# Editing an antibody Fv against the Lck SH2 domain

The target is the SH2 domain of human Lck, a tyrosine kinase central to T-cell receptor signalling.

Target sequence: WFFKNLSRKDAERQLLAPGNTHGSFLIRESESTAGSFSLSVRDFDQNQGEVVKHYKIRNLDNGGFYISPRITFPGLHELVRHYTNASDGLCTRLSRPC

Starting Fv: VH: QVQLVQSGAEVKKPGSSVKVSCKASGYTFSSYRISWVRQAPGQGLEWIGGIIVNDDKTNYNAKFQGRVTITVDKSTTTAYMELSSLRSEDTAVYFCARNIEYSDEYGMDVWGQGTTVTVSS VL: DIQMTQSPSSLSASVGDRVTITCKASQSVIDYLAWYQQKPGKAPKFLIYAASSRASGVPDRFSGSGSGTDFTLTISSLQPEDFATYFCQQAYSYPYTFGQGTKLEIK

A model of the two together, with the target as the first chain:
Amino acid sequence: WFFKNLSRKDAERQLLAPGNTHGSFLIRESESTAGSFSLSVRDFDQNQGEVVKHYKIRNLDNGGFYISPRITFPGLHELVRHYTNASDGLCTRLSRPC
Amino acid sequence: QVQLVQSGAEVKKPGSSVKVSCKASGYTFSSYRISWVRQAPGQGLEWIGGIIVNDDKTNYNAKFQGRVTITVDKSTTTAYMELSSLRSEDTAVYFCARNIEYSDEYGMDVWGQGTTVTVSS
Amino acid sequence: DIQMTQSPSSLSASVGDRVTITCKASQSVIDYLAWYQQKPGKAPKFLIYAASSRASGVPDRFSGSGSGTDFTLTISSLQPEDFATYFCQQAYSYPYTFGQGTKLEIK
């Protein structure tokens, strides 16, 4: 699910391709903040149809990660595992790596 | 268009309960959170709690300790807030709001019109 | 709980004035800070998120700044429709908390 050199637009294109579904996701390097990551998730919007939502993954000084400051993770695998088990504020649960 | 429409005004006696509804339309209900906020006459805003719709997961302000229950009905895209053991200081306008937290947007971007609850003997 | 303190509690200004409202958190909320505008008898309106980003449809005269504990809302050229009460809100930790509000009166 990790894509080192993938832009926001390329992430959208890949996630919207056939073979992906609602909850298909990837993690990529952030375009706007060096050394940070973004989570891109495919969802459905009543007005726009199939859409991709993007979440900034913020870094902790100790090397951990979070999307919401209310819950933090020691690594990206733990982050993915958590949001696979519950949406916990995301638009949908993570289901399938792109 | 995104819209939250709340149930009508309520007049209650101390010790009773009130259940306010919040009908959501124009967006995918399960993709967002719903918060409840109240405002006493001439006062500021107070967060009561919220629900992560997809997970049925609630978080409450401890101030409402055991008196509040927030629920959703996904089939009717409606959220509910029930406040029990009402006191005169619970007299307020109660708002539901859609809570967002994606693309670094975090806040209550769409609000219901408010429901006035009056608690008097 | 993170306490949010606004200053001033009220102010009067004329159309065309530059107005500044401050909000102080009792501990760092990083940039998890929102501003709302509320007119009498109405629900609050989403104005600023992430301390400095304007919500959709918000005029350019509204700007936010700050991080950590100290935040500012600025209206660069006050319009008659800006008469309202303004609230800051932290979204860093539960419970979400609001400032007590700043009532802006137009002279």

The site spans strands bearing K53, H54, Y55, K56 and R58, loops around Q46, P69 and D88, and the helix residue R8. Binder residues always carry VH or VL, while unprefixed residues belong to the target. Numbering is sequential along each chain and follows no antibody scheme.

Every structure and outcome here is a computed view of the interface, with nothing measured in a lab. Each step edits the incumbent, the best design so far, and is compared with it.

## Step 1: VL Y32F

The VL Y32F variant is predicted to gain affinity and becomes the incumbent. In CDR-L1, the tyrosine hydrogen-bonds to R58 and lies against R58 and P69. Phenylalanine gives up the bond, keeps that packing and also meets Y66. This suggests that the patch values the ring and has little use for the hydroxyl.

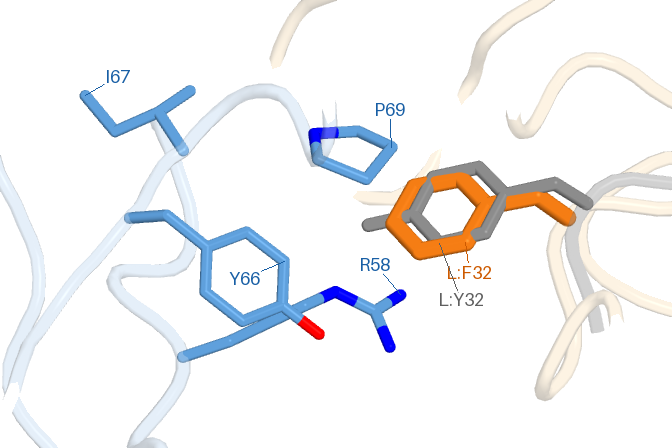
VL Y32F, with the old side chain in gray, the new one in orange and target R58, Y66, I67 and P69 in blue. The close-ups each come from a single predicted structure, whose polar contacts are dashed; the text follows the consensus of the predictions, so the two can differ.

## Step 2: VL F32D

With VL F32D, predicted binding goes down sharply, so phenylalanine stays. Aspartate might seem a natural partner for R58, but it removes the ring resting on R58, Y66 and P69. The variant cannot be placed reliably on the target, so lost packing is only a plausible explanation.

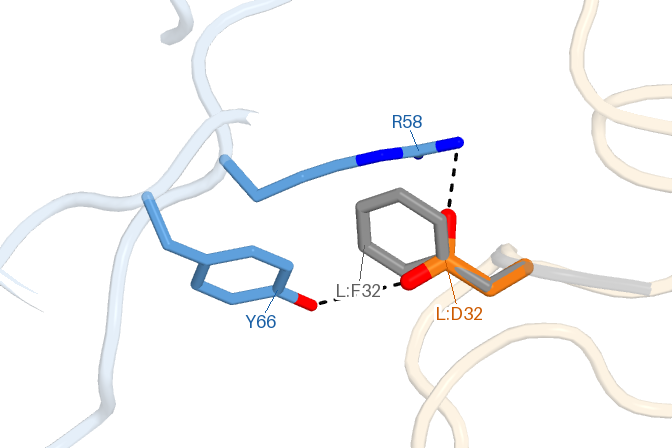
VL F32D near target R58 and Y66, with the old binder superimposed on the new pose.

## Step 3: VH Y32Q

Carrying VH Y32Q, the binder is expected to attach about as firmly, and the incumbent stands. This CDR-H1 tyrosine hydrogen-bonds to K53, whereas glutamine finds no lasting partner. VH T28 also loses its bond to the F44 backbone, but VH D104 and VH Y106 engage R58, perhaps compensating.

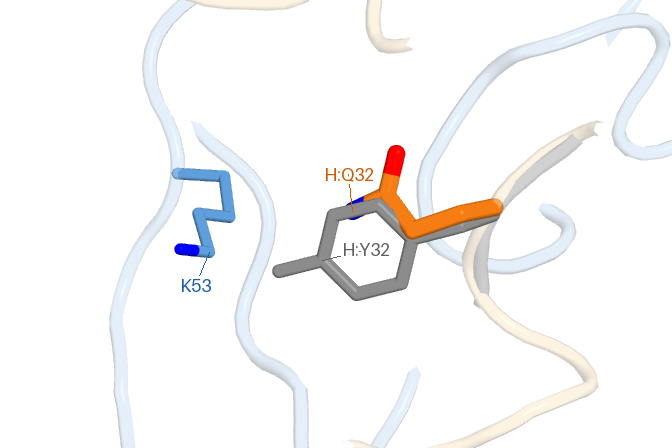
VH Y32Q beside target K53.

## Step 4: VL F32Y + VL Y94L

The VL F32Y + VL Y94L variant is predicted to lose affinity and is set aside. The restored tyrosine regains its bond to R58 and loses Y66. In CDR-L3, leucine still lies against R70, although VL Y96 no longer does. Step 1 suggests that the reversion contributes, leaving the effect of leucine unresolved.

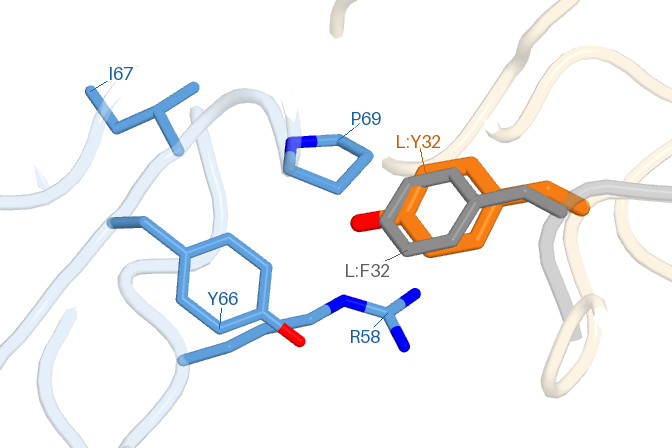
VL F32Y among target R58, Y66, I67 and P69.

## Step 5: VH R33A

With VH R33A, modelled binding goes up, and the edit is carried forward. The CDR-H1 arginine touches G89 but holds a positive charge close to R70. Alanine makes no persistent contact, while VH Y102 now packs against R70 and hydrogen-bonds to it. Relief of charge repulsion probably helps outweigh the contacts that VL A91 and VL Y96 lose with R70.

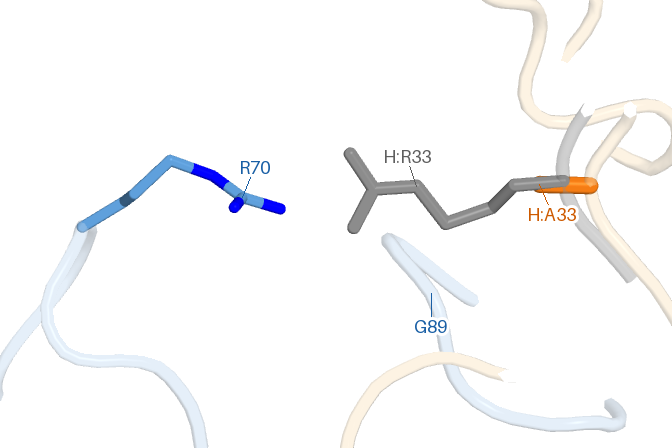
VH R33A near target R70 and G89.

## Step 6: VH E101Q

Carrying VH E101Q, the binder is predicted to hold on with similar firmness, so glutamate stays. At this CDR-H3 position, a salt bridge to R70 becomes a hydrogen bond, and contact with G89 persists. VH D104 gains a salt bridge to K56 as VH Y102 loses contacts around S68. A neutral polar partner for R70 appears sufficient here.

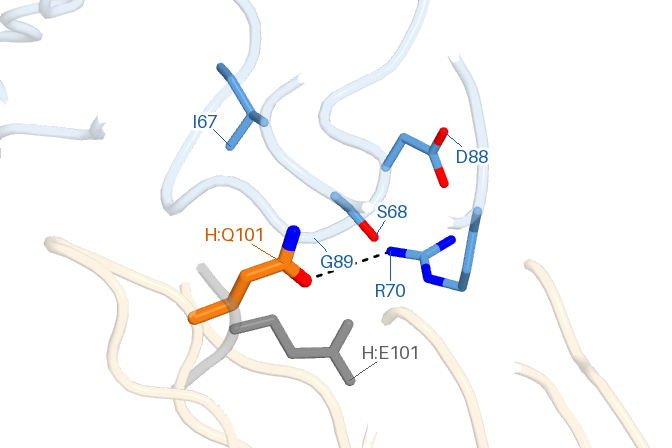
VH E101Q with target I67, S68, R70, D88 and G89.

## Step 7: VH Y27H

The VH Y27H variant probably loses predicted affinity and is not kept. Either ring in this CDR-H1 position only grazes D45 and Q46. The hydrogen bond from VH Y32 to K53 disappears, but step 3 loses it without a net penalty, so the contacts offer no clear explanation.

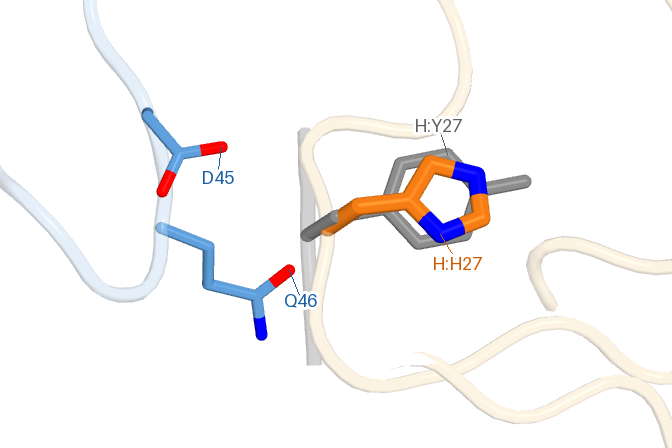
VH Y27H beside target D45 and Q46.

## Step 8: VH D55E + VL Y94D

With VH D55E + VL Y94D, computed binding falls steeply, and the incumbent remains. In CDR-H2, VH D55 fits against the A86 to D88 loop and forms a salt bridge with R93. The longer glutamate keeps its bonds to S87 but loses that bridge and the bond to the D88 backbone. Meanwhile, VL D94 only brushes R70, where tyrosine packs against it. Either edit could account for the fall.

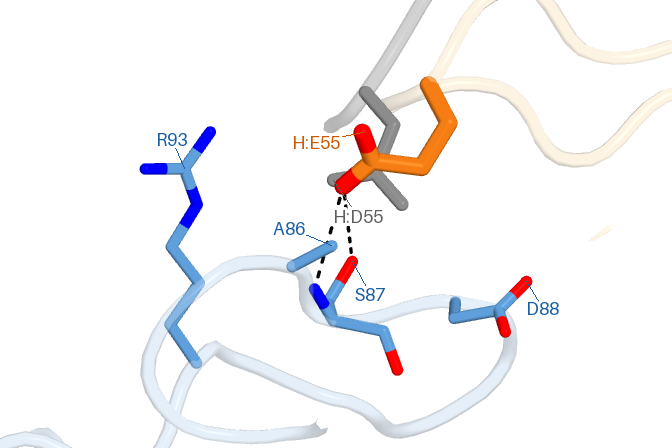
VH D55E with target A86, S87, D88 and R93.

## Step 9: VH S31I + VL Y94Q

Carrying VH S31I + VL Y94Q, the binder is expected to attach far less firmly, and both edits are dropped. The small CDR-H1 serine hydrogen-bonds to D43 and the C91 backbone, which isoleucine's bulkier, nonpolar side chain cannot do. Glutamine removes the ring beside R70. No trustworthy pose emerges, and the two effects cannot be separated.

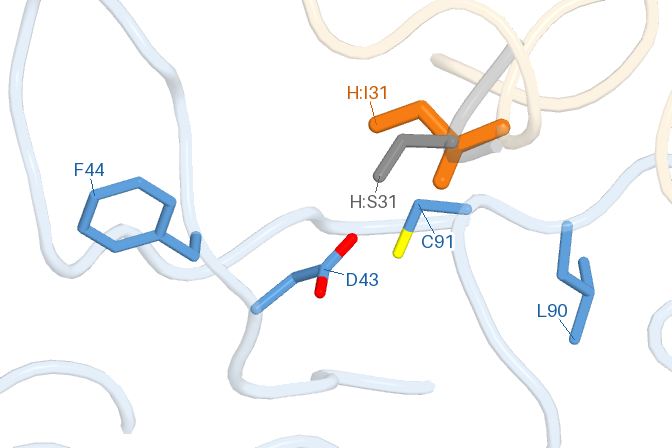
VH S31I with target D43, F44, L90 and C91.

## Step 10: VL F32E

The VL F32E variant is predicted to lose much of its affinity and is discarded. Glutamate reaches farther than aspartate, yet the pose is again uncertain. Together, the variants at this position suggest that a negative charge cannot replace an aromatic face against R58 and P69.

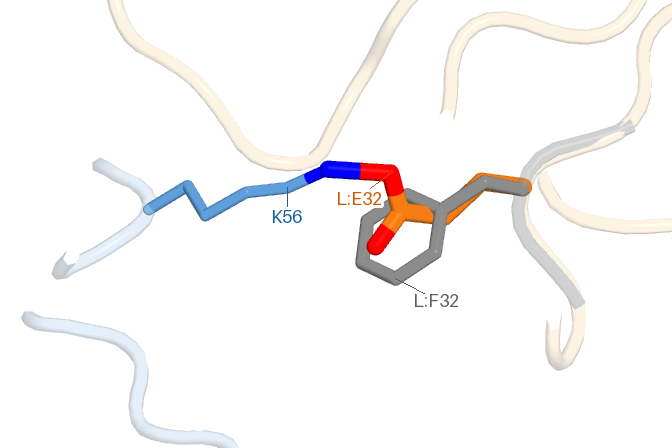
VL F32E and target K56, with the old binder superimposed on the new pose.

## Step 11: VH S103D + VL S53N

With VH S103D + VL S53N, predicted binding rises, and both edits enter the incumbent. The CDR-H3 serine rests on Y55, whereas aspartate forms a salt bridge with R8 and a backbone-to-backbone hydrogen bond with H54. VH Y102 shifts from I67 and S68 toward K53, and VH D104 settles against K56. In CDR-L2, neither VL S53 nor VL N53 holds a steady contact. The new charge pair is thus the likelier cause, though no variant isolates it.

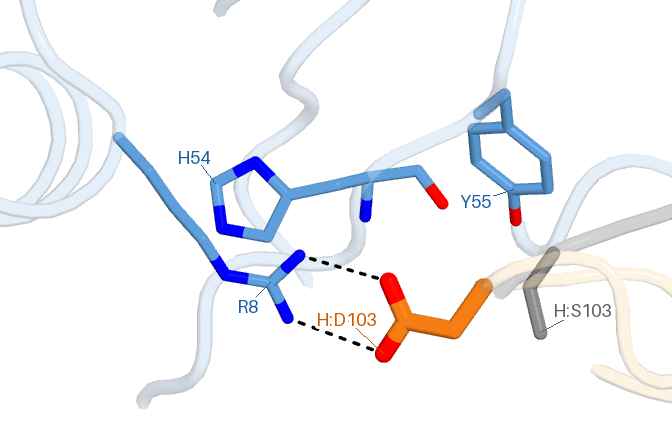
VH S103D with target R8, H54 and Y55.

## Step 12: VH D104P + VL F32Y

Carrying VH D104P + VL F32Y, the binder is modelled as attaching much less firmly, so neither edit stays. In CDR-H3, VH D104 lies against K56 and pairs with R58. Proline lacks the charge, constrains the backbone and merely skims H54. The VL tyrosine again trades Y66 packing for a bond to R58. That reversion is already disfavored, and proline plausibly adds to the cost.

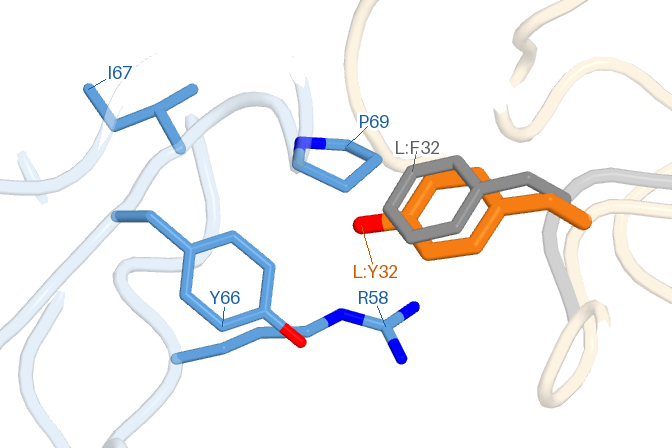
VL F32Y beside target R58, Y66, I67 and P69.

## Step 13: VH Y102W

The VH Y102W variant is predicted to roughly match the affinity of the incumbent, which is retained. The CDR-H3 tyrosine rests on K53 and Y55. Tryptophan spreads across Y55, I67, S68, R70 and D88 to L90, bonding to the backbone of D88 and G89. However, VH T28 loses its bond to Q46, and VH S31 its bond to D43. A broader local footprint may be offset by losses elsewhere.

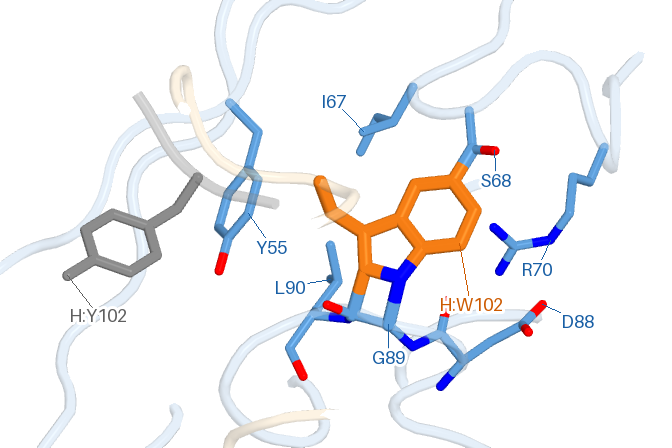
VH Y102W with target Y55, I67, S68, R70 and D88 to L90, the old binder superimposed on the new pose.

## Step 14: VH E101R + VL Y94L

With VH E101R + VL Y94L, predicted binding drops heavily, and the pair is rejected. Arginine replaces the salt bridge to R70 with a nearby like charge, while leucine maintains contact with R70. Repulsion would fit both the tolerance of glutamine in step 6 and the gain in step 5, although leucine may share responsibility.

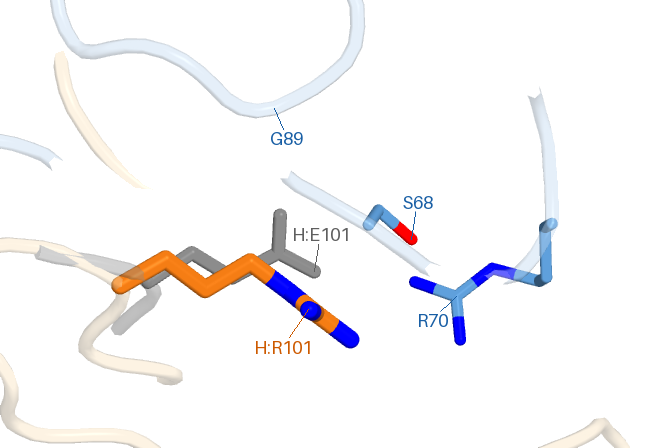
VH E101R near target S68, R70 and G89.

## Step 15: VH N54I

Carrying VH N54I, the binder is expected to attach less firmly, so asparagine stays. This CDR-H2 residue sits against S87. Isoleucine loses that contact and bonds to R93 through its own backbone, while VH T28 loses its bond to Q46. A branched, nonpolar side chain may suit this polar loop poorly.

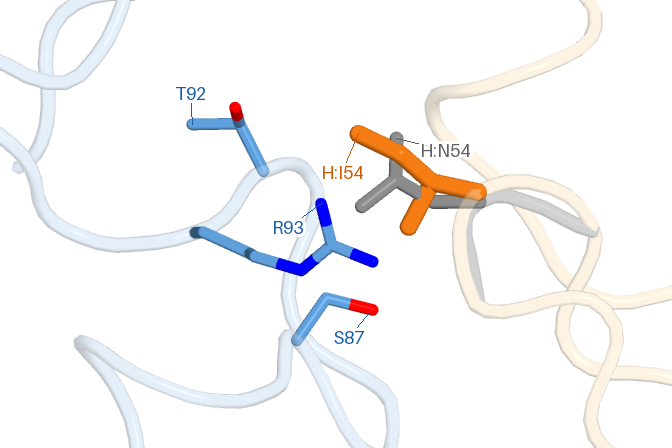
VH N54I with target S87, T92 and R93.

## Step 16: VH G26H

The VH G26H variant is predicted to keep about the same affinity, leaving the incumbent in place. Glycine and histidine both hydrogen-bond to N47 through the CDR-H1 backbone, which may explain why adding a side chain matters little.

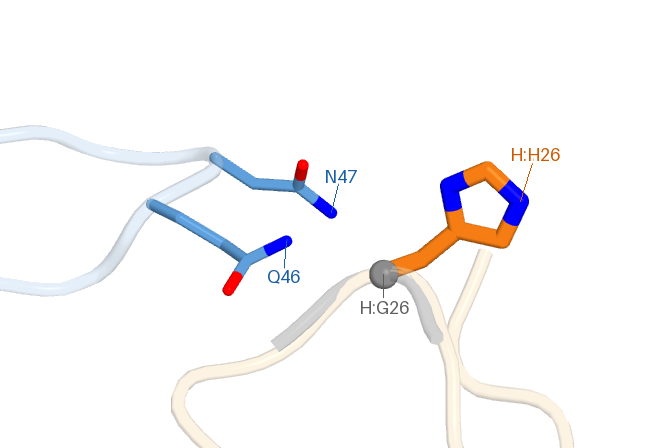
VH G26H beside target Q46 and N47.

## The final design: VH R33A + VH S103D + VL Y32F + VL S53N

The best design overall comes from step 11. Its predicted binding is far better than that of the starting Fv, and its interface is modelled with moderate confidence.

Final Fv: VH: QVQLVQSGAEVKKPGSSVKVSCKASGYTFSSYAISWVRQAPGQGLEWIGGIIVNDDKTNYNAKFQGRVTITVDKSTTTAYMELSSLRSEDTAVYFCARNIEYDDEYGMDVWGQGTTVTVSS VL: DIQMTQSPSSLSASVGDRVTITCKASQSVIDFLAWYQQKPGKAPKFLIYAASNRASGVPDRFSGSGSGTDFTLTISSLQPEDFATYFCQQAYSYPYTFGQGTKLEIK

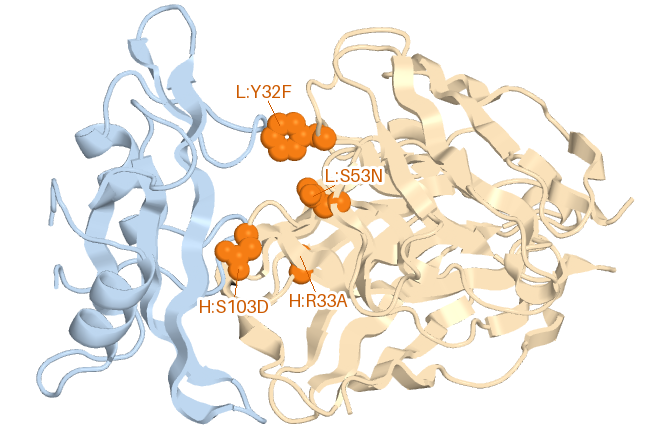
The final complex, with the target in pale blue, the binder in pale orange and side chains that differ from the start as orange spheres.

## What this target wants from a binder

The predictions favor a binder that complements the site's positive charges. In CDR-H3, VH E101 pairs with R70, VH D103 with R8 and VH D104 with R58, although glutamine serves about equally at VH 101. Near R70, they prefer alanine to arginine at VH 33 and suggest avoiding arginine at VH 101.

Acidic side chains do not suit every position near an arginine, however. At VL 32, against R58, Y66 and P69, phenylalanine leads tyrosine, and both acids trail far behind.

The favored design also keeps compact polar residues at VH S31, VH N54 and VH D55, and tyrosine at VL 94 against R70. Of these, only VH N54 is tested alone, so the case for the others, as for the aspartates at VH 103 and VH 104, is less direct. VH Y27 is probably worth keeping, while extra bulk at VH 26 or VH 102 brings no clear predicted gain.